Changing a minibinder's side chains against a Lysobacter TonB domain protein

The starting design is a 68-residue minibinder that lays two of its strands alongside strands of its target, a TonB C-terminal domain-containing protein from Lysobacter. The structures and binding effects described here, however plausible, are computed rather than measured.

Target sequence: MLARQLFIASPRLGALLASGLLAALAAGCGPRDADQPIVPSTPLRAVDTPPPDYPAEIGCDQIGGKVVLQLTVGPEGKPTKATVLTSSKTQALDDAAVKGVQRWRFEAATRNGKPVATDIQVPVTFHPPADRPAHCGPA

Starting design: QEVYVDPDVYENDNGYLVMRVYLYEDDDDDEPLFELIKKDKDADEDDFEGYDFYYDPKTGIPILSIDQ

Folding the sequences together gives this model.
């Protein structure tokens, strides 16, 4: 006994959904998008990029070095990834560089009016403090 | 091999100093590669000290070198 023919929803409803409604709308959109004005690109702009702090835990050791980071700046103008490309061979300096760039702020680059992520490289050269901190005691 | 880029420093309409970096000096392209702005009206060009710009000619990635 098939009194509730759920089969009623089959061909007639399918035919209505398959009507030219969707096809007509899709066909009308493509050519006009190609004619849109070109929006000029804008560069990545650094707004607040203070140098990373020399790490206090090695402040007595007279250690300097160079760390090269790769930094990804997200479309919101904030660092989303910071990796050490070339280590200073001193973990405290590498860590200080990574930590220091986390607080950096940018205006994101734009392409076609939209913010995009941008990669930059950031070599950081640390010099040891010129004046040894008082708590270091005698050399 | 990294290539040094000599930046251009100017004051924008809001009175802030902007350092603009172009990939090519004679600049067939109006778009700068990178900018650095000091949003402090008391800033001067000495506040850009310790910042040098390079690029990697193989990848075109900007390089912001910091001497701390």

In the binder's third strand, Glu35 and Ile37 form backbone hydrogen bonds along target Leu44 and Ala46, and Glu35 makes a salt bridge with target Arg45. Nearby, binder Lys39 pairs with target Glu107. A second stretch, binder Pro62 through Gln68, includes the fifth strand and follows the target backbone from Gln121 onward. This design is the current lead as the trials begin.

Trial 1 makes L33H/E35L, which appears in the prediction to compromise binding severely. Binder Leu33 only grazes the target, whereas Glu35 offsets the charge of target Arg45, which leucine cannot do. Losing that salt bridge is a plausible cause, but the changes come together and the variant cannot be placed reliably on the target.

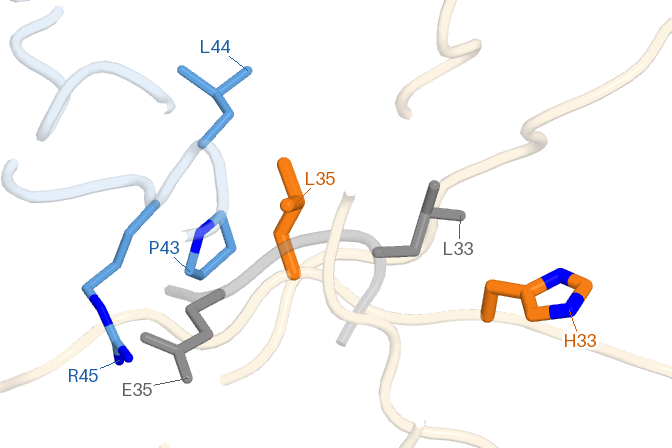
L33H/E35L beside target Pro43, Leu44 and Arg45, with old side chains gray, new ones orange and target residues blue. Only one of the repeated predictions is pictured each time, with dashes for its possible hydrogen bonds; a bond that most other predictions lack is treated as absent in the text.

In trial 2, the L36V/K39Y variant is predicted to bind the target better. Valine keeps leucine's contact with target Ala46. Tyrosine still rests against target Val47 and replaces the salt bridge to Glu107 with a hydrogen bond, so its ring and hydroxyl may suit this partly nonpolar, partly charged patch. Binder Tyr51 also shifts its hydrogen bond from the backbone of target Thr49 to the side chain. Both changes enter the current lead.

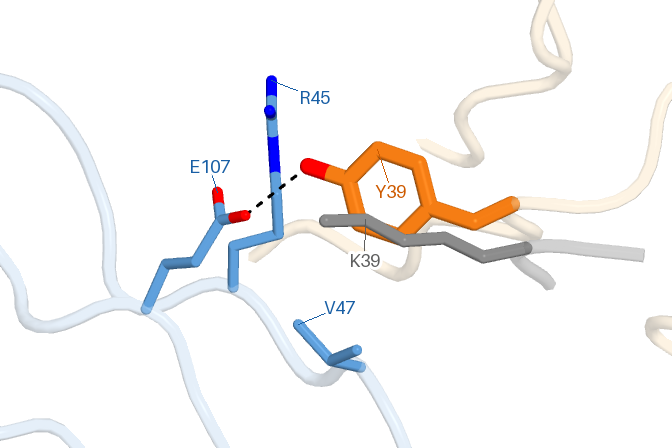
K39Y beside target Arg45, Val47 and Glu107.

Trial 3 tests I61K/I63T, and this variant is expected to associate less readily than the current lead. Lysine gains a salt bridge to target Asp119 and a hydrogen bond to Gln70, but gives up isoleucine's contacts with Ile120 and Gln121. Threonine keeps the same target neighbors, while binder Val36 and Pro62 lose packing contacts. The new polar bonds may not repay the lost nonpolar contact, and the pair is dropped.

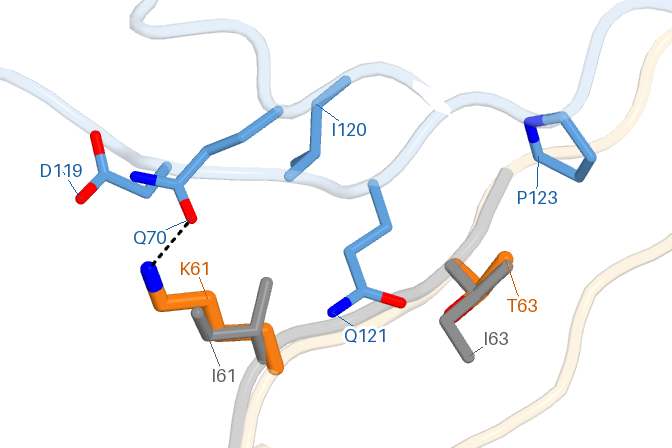
I61K/I63T among target Gln70, Asp119, Ile120, Gln121 and Pro123.

Here is what F34V/I63Y does in trial 4: it lowers predicted affinity sharply, leaving no dependable model of the complex. Valine may be too short to replace binder Phe34 against target Leu44, Ala46 and Phe106, or tyrosine may be too bulky beside target Gln121 and Pro123.

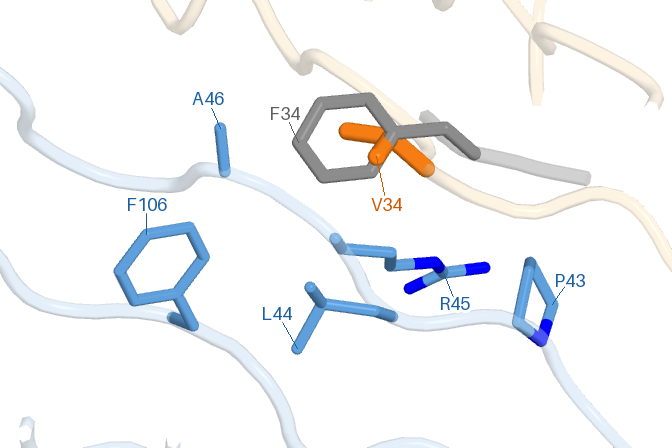
F34V near target Leu44, Ala46 and Phe106.

The P62G/Q68M variant of trial 5 shows greatly reduced binding in the model, and its placement is uncertain. Binder Pro62 leans on target Ile120 and bonds to the backbone of Gln121, while binder Gln68 touches target Pro51. Glycine could loosen a loop that proline holds in shape, though methionine may contribute too.

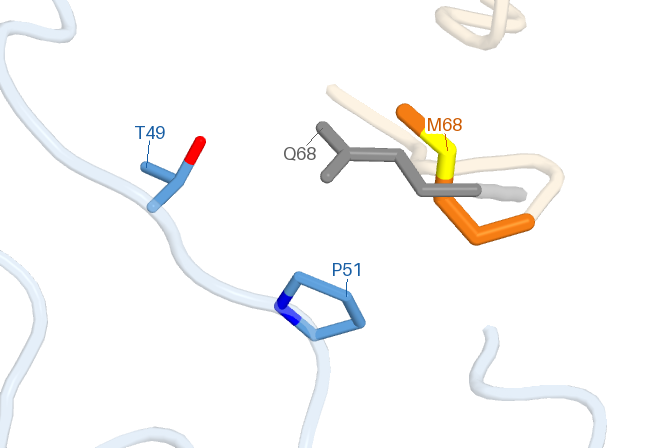
Q68M laid onto the earlier design's pose, near target Thr49 and Pro51.

In trial 6, what Y51E/I63V does to computed binding is reduce it steeply. No reliable arrangement emerges, so only the old contacts offer clues. Glutamate may fail to reproduce tyrosine's hydrogen bond to target Thr49, and valine offers less surface to target Gln121 and Pro123. The current lead still carries only L36V/K39Y.

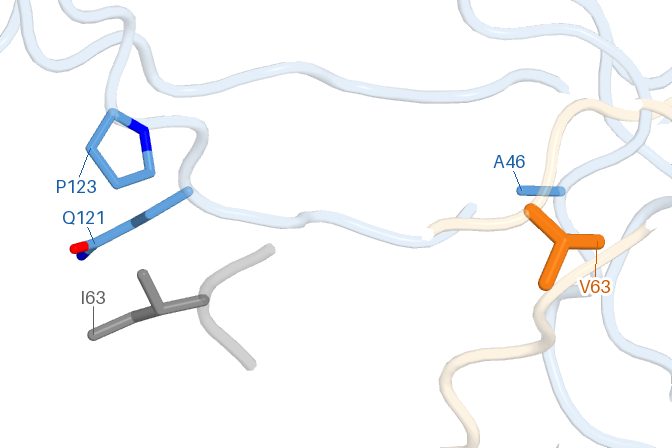
I63V laid onto the earlier design's pose, near target Ala46, Gln121 and Pro123.

Trial 7 makes L64M/Q68Y, which appears to boost predicted binding. Where leucine touches target Ile120, methionine reaches Trp104 and Phe106, keeping the backbone bond to Gln121. Tyrosine retains glutamine's contact with target Pro51, adds Pro50 and hydrogen-bonds to the backbone of Thr49. Methionine often sits well against aromatic rings, as tyrosine does against prolines, so either could help. Both join the current lead.

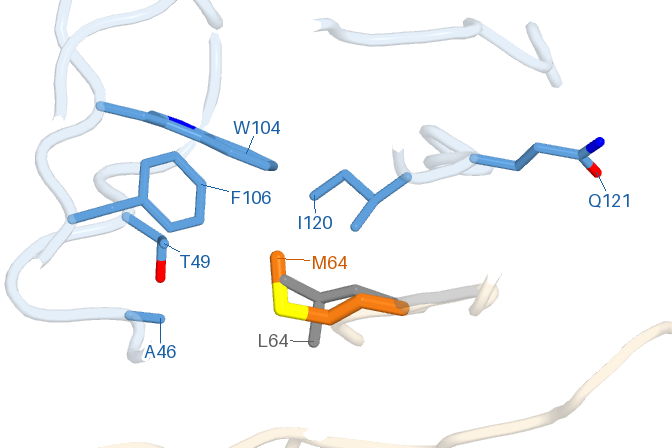
L64M among target Trp104, Phe106, Ile120 and Gln121.

In trial 8, the P32K/Y39W variant is predicted to bind far worse, with no trustworthy position on the target. Lysine replaces a rigid proline lying against target Pro43. Tryptophan is larger than tyrosine and lacks the hydroxyl available to target Glu107. Either difference could be responsible.

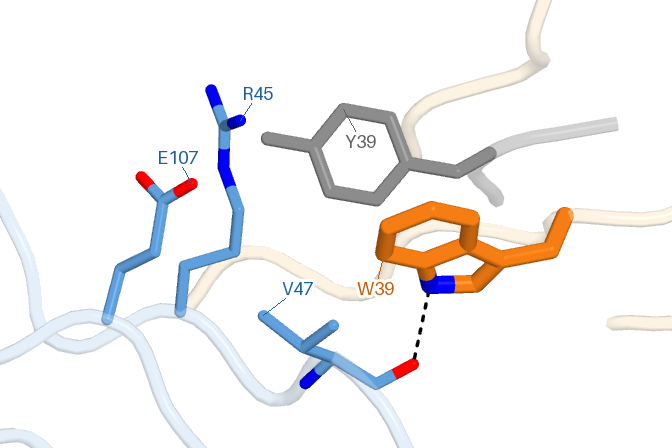
Y39W beside target Arg45, Val47 and Glu107.

Trial 9 tests P62K/S65R, a variant expected to associate much less readily than the current lead. Long, positive side chains replace compact ones against target Ile120 and Pro123. They might disturb the strand pairing, although the modelled complex is too uncertain to show how.

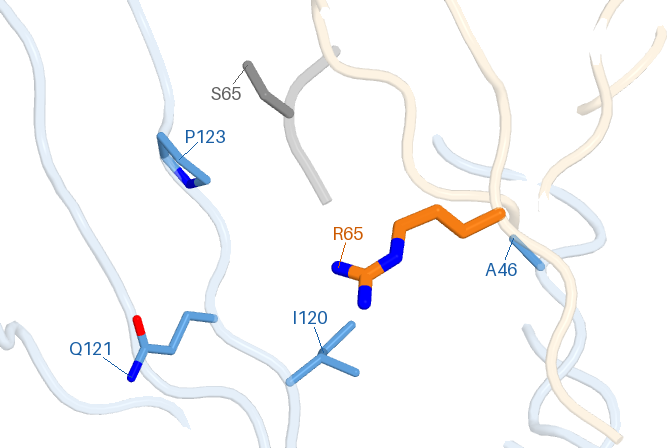
S65R laid onto the earlier design's pose, near target Ile120, Gln121 and Pro123.

Here is what T59S/I61V does in trial 10: it leaves predicted affinity about the same. Binder position 59 makes no lasting target contact with either side chain. Valine preserves isoleucine's contacts with target Ile120 and Gln121 and also touches Asp119, suggesting that a smaller nonpolar residue suffices. Neither change is carried forward.

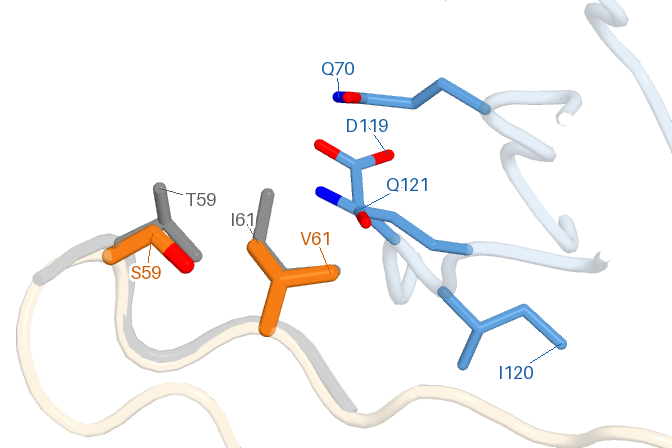
T59S/I61V with target Gln70, Asp119, Ile120 and Gln121.

The E31Y/M64L variant of trial 11 shows essentially unchanged binding in the model. Neither residue at binder position 31 engages the target steadily. Leucine keeps the backbone bond to target Gln121 but loses methionine's contacts with Trp104 and Phe106. This suggests that binder Tyr68 supplies much of the gain in trial 7, provided E31Y masks nothing. The current lead stays as it is.

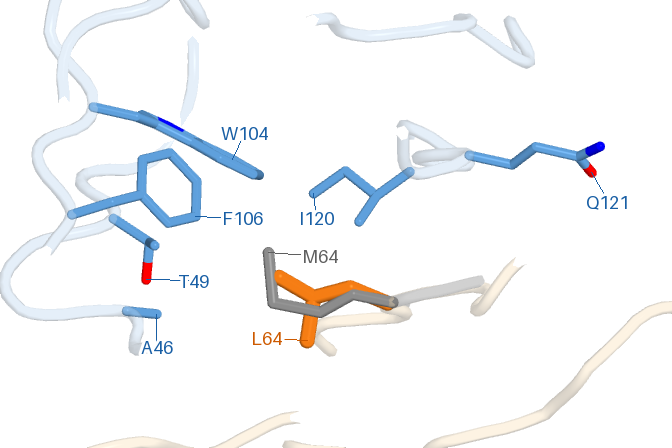
M64L among target Trp104, Phe106, Ile120 and Gln121.

In trial 12, what F34M/E35D does to computed binding is improve it. The shorter aspartate keeps glutamate's backbone bonds and its salt bridge to target Arg45. Methionine retains target Leu44 but loses phenylalanine's contacts with Ala46, Phe106 and Ile120. Binder Val18 now touches target Arg45, binder Arg20 brings a like charge near that same residue, and binder Val36 eases off target Ala46. These contacts do not readily explain the gain. Both changes enter the current lead.

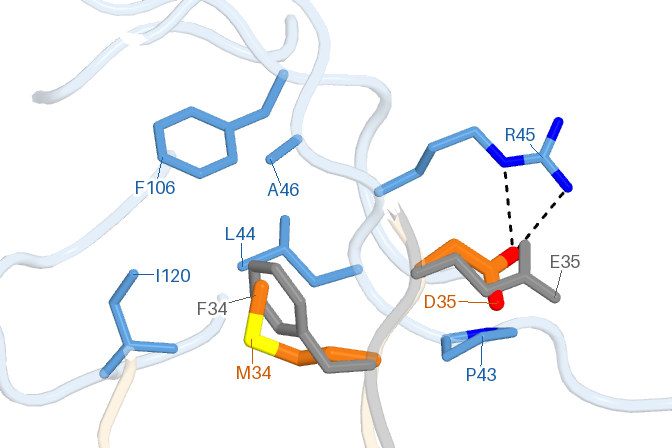
F34M/E35D with target Pro43, Leu44, Arg45, Ala46, Phe106 and Ile120.

Trial 13 makes Y39R/P62H, which appears to compromise predicted binding badly and leaves the fit unresolved. Arginine could in principle pair with target Glu107, but it removes the ring lying against Val47. Histidine removes the proline beside target Ile120. Every tested replacement of binder Pro62 accompanies a large loss, though always with a second change.

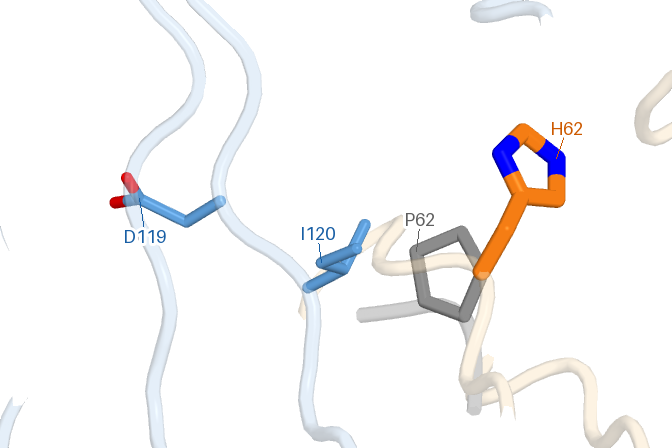
P62H beside target Asp119 and Ile120.

In trial 14, the P32H/D35M variant is predicted to bind the target far worse and cannot be positioned with confidence. As in trial 1, a nonpolar residue replaces the acid facing target Arg45, which suggests that the charge matters. Removing the proline against target Pro43 is also a possible cause, shared with trial 8.

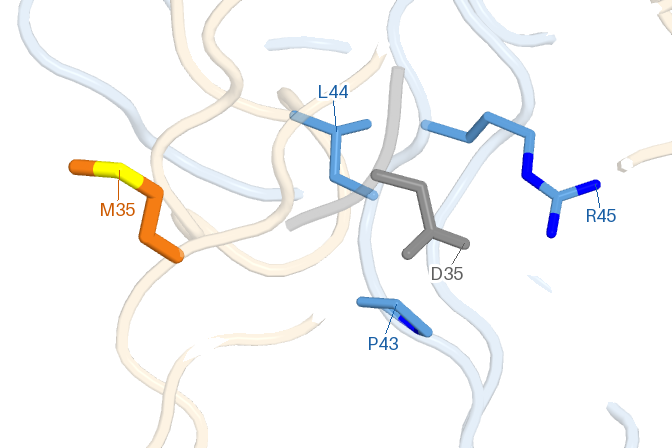
D35M laid onto the earlier design's pose, near target Pro43, Leu44 and Arg45.

Trial 15 tests E31A/M34R, and the variant is expected to associate far less readily than the current lead. Its contacts cannot be established. Binder Glu31 has no steady target partner, so the likelier cause is arginine bringing a charge to the nonpolar spot where methionine meets target Leu44.

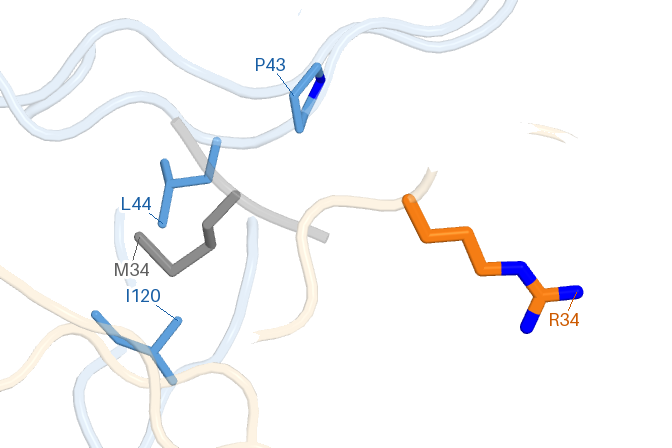
M34R laid onto the earlier design's pose, near target Pro43, Leu44 and Ile120.

Here is what V36I/Y39N does in trial 16: it lowers predicted affinity. Isoleucine, like valine, only brushes target Ala46. Asparagine loses tyrosine's hydrogen bond to target Glu107 and scarcely reaches Val47. Those losses probably outweigh a new hydrogen bond from binder Tyr10 to target Arg45, and the pair is dropped.

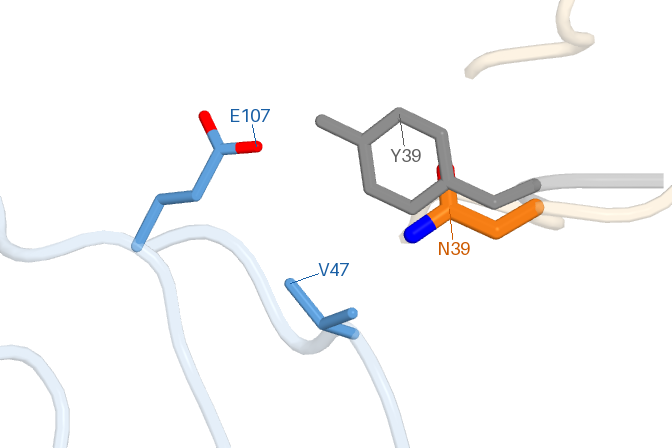
Y39N beside target Val47 and Glu107.

The best design overall comes from trial 12. It carries F34M/E35D/L36V/K39Y/L64M/Q68Y and is predicted to bind far better than the starting design, with a confidently modelled interface.

Final design: QEVYVDPDVYENDNGYLVMRVYLYEDDDDDEPLMDVIKYDKDADEDDFEGYDFYYDPKTGIPIMSIDY

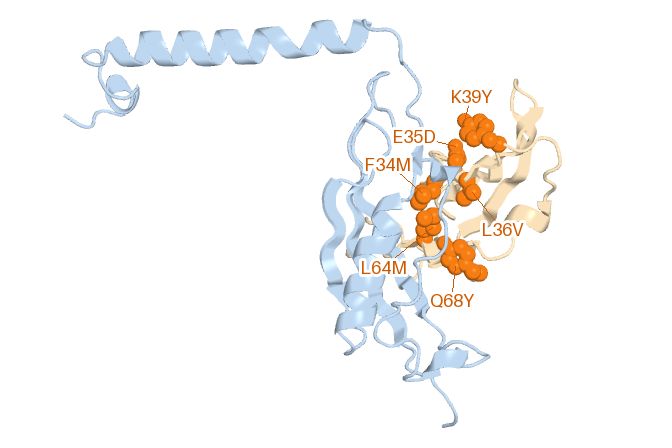
The whole final complex, with the target pale blue, the binder pale orange and the side chains that differ from the start as orange spheres.

The predictions favor a binder that pairs with two stretches of target backbone, using binder positions 35 and 37 along target Leu44 and Ala46, and positions 62 and 64 at target Gln121. Along the first stretch, they favor an acid at binder 35 facing target Arg45, a sizable nonpolar residue at 34 against target Leu44, and tyrosine at 39 spanning target Val47 and Glu107. Along the second, they favor isoleucine or valine at binder 61, methionine or leucine at 64, and tyrosine at 68 against target Pro50 and Pro51.

On the evidence of paired changes only, the predictions also favor keeping binder Pro32, Tyr51, Pro62 and Ile63. They argue against removing the acid at binder 35, or putting long, positive side chains at 34, 61, 62 or 65, even where a new salt bridge is on offer.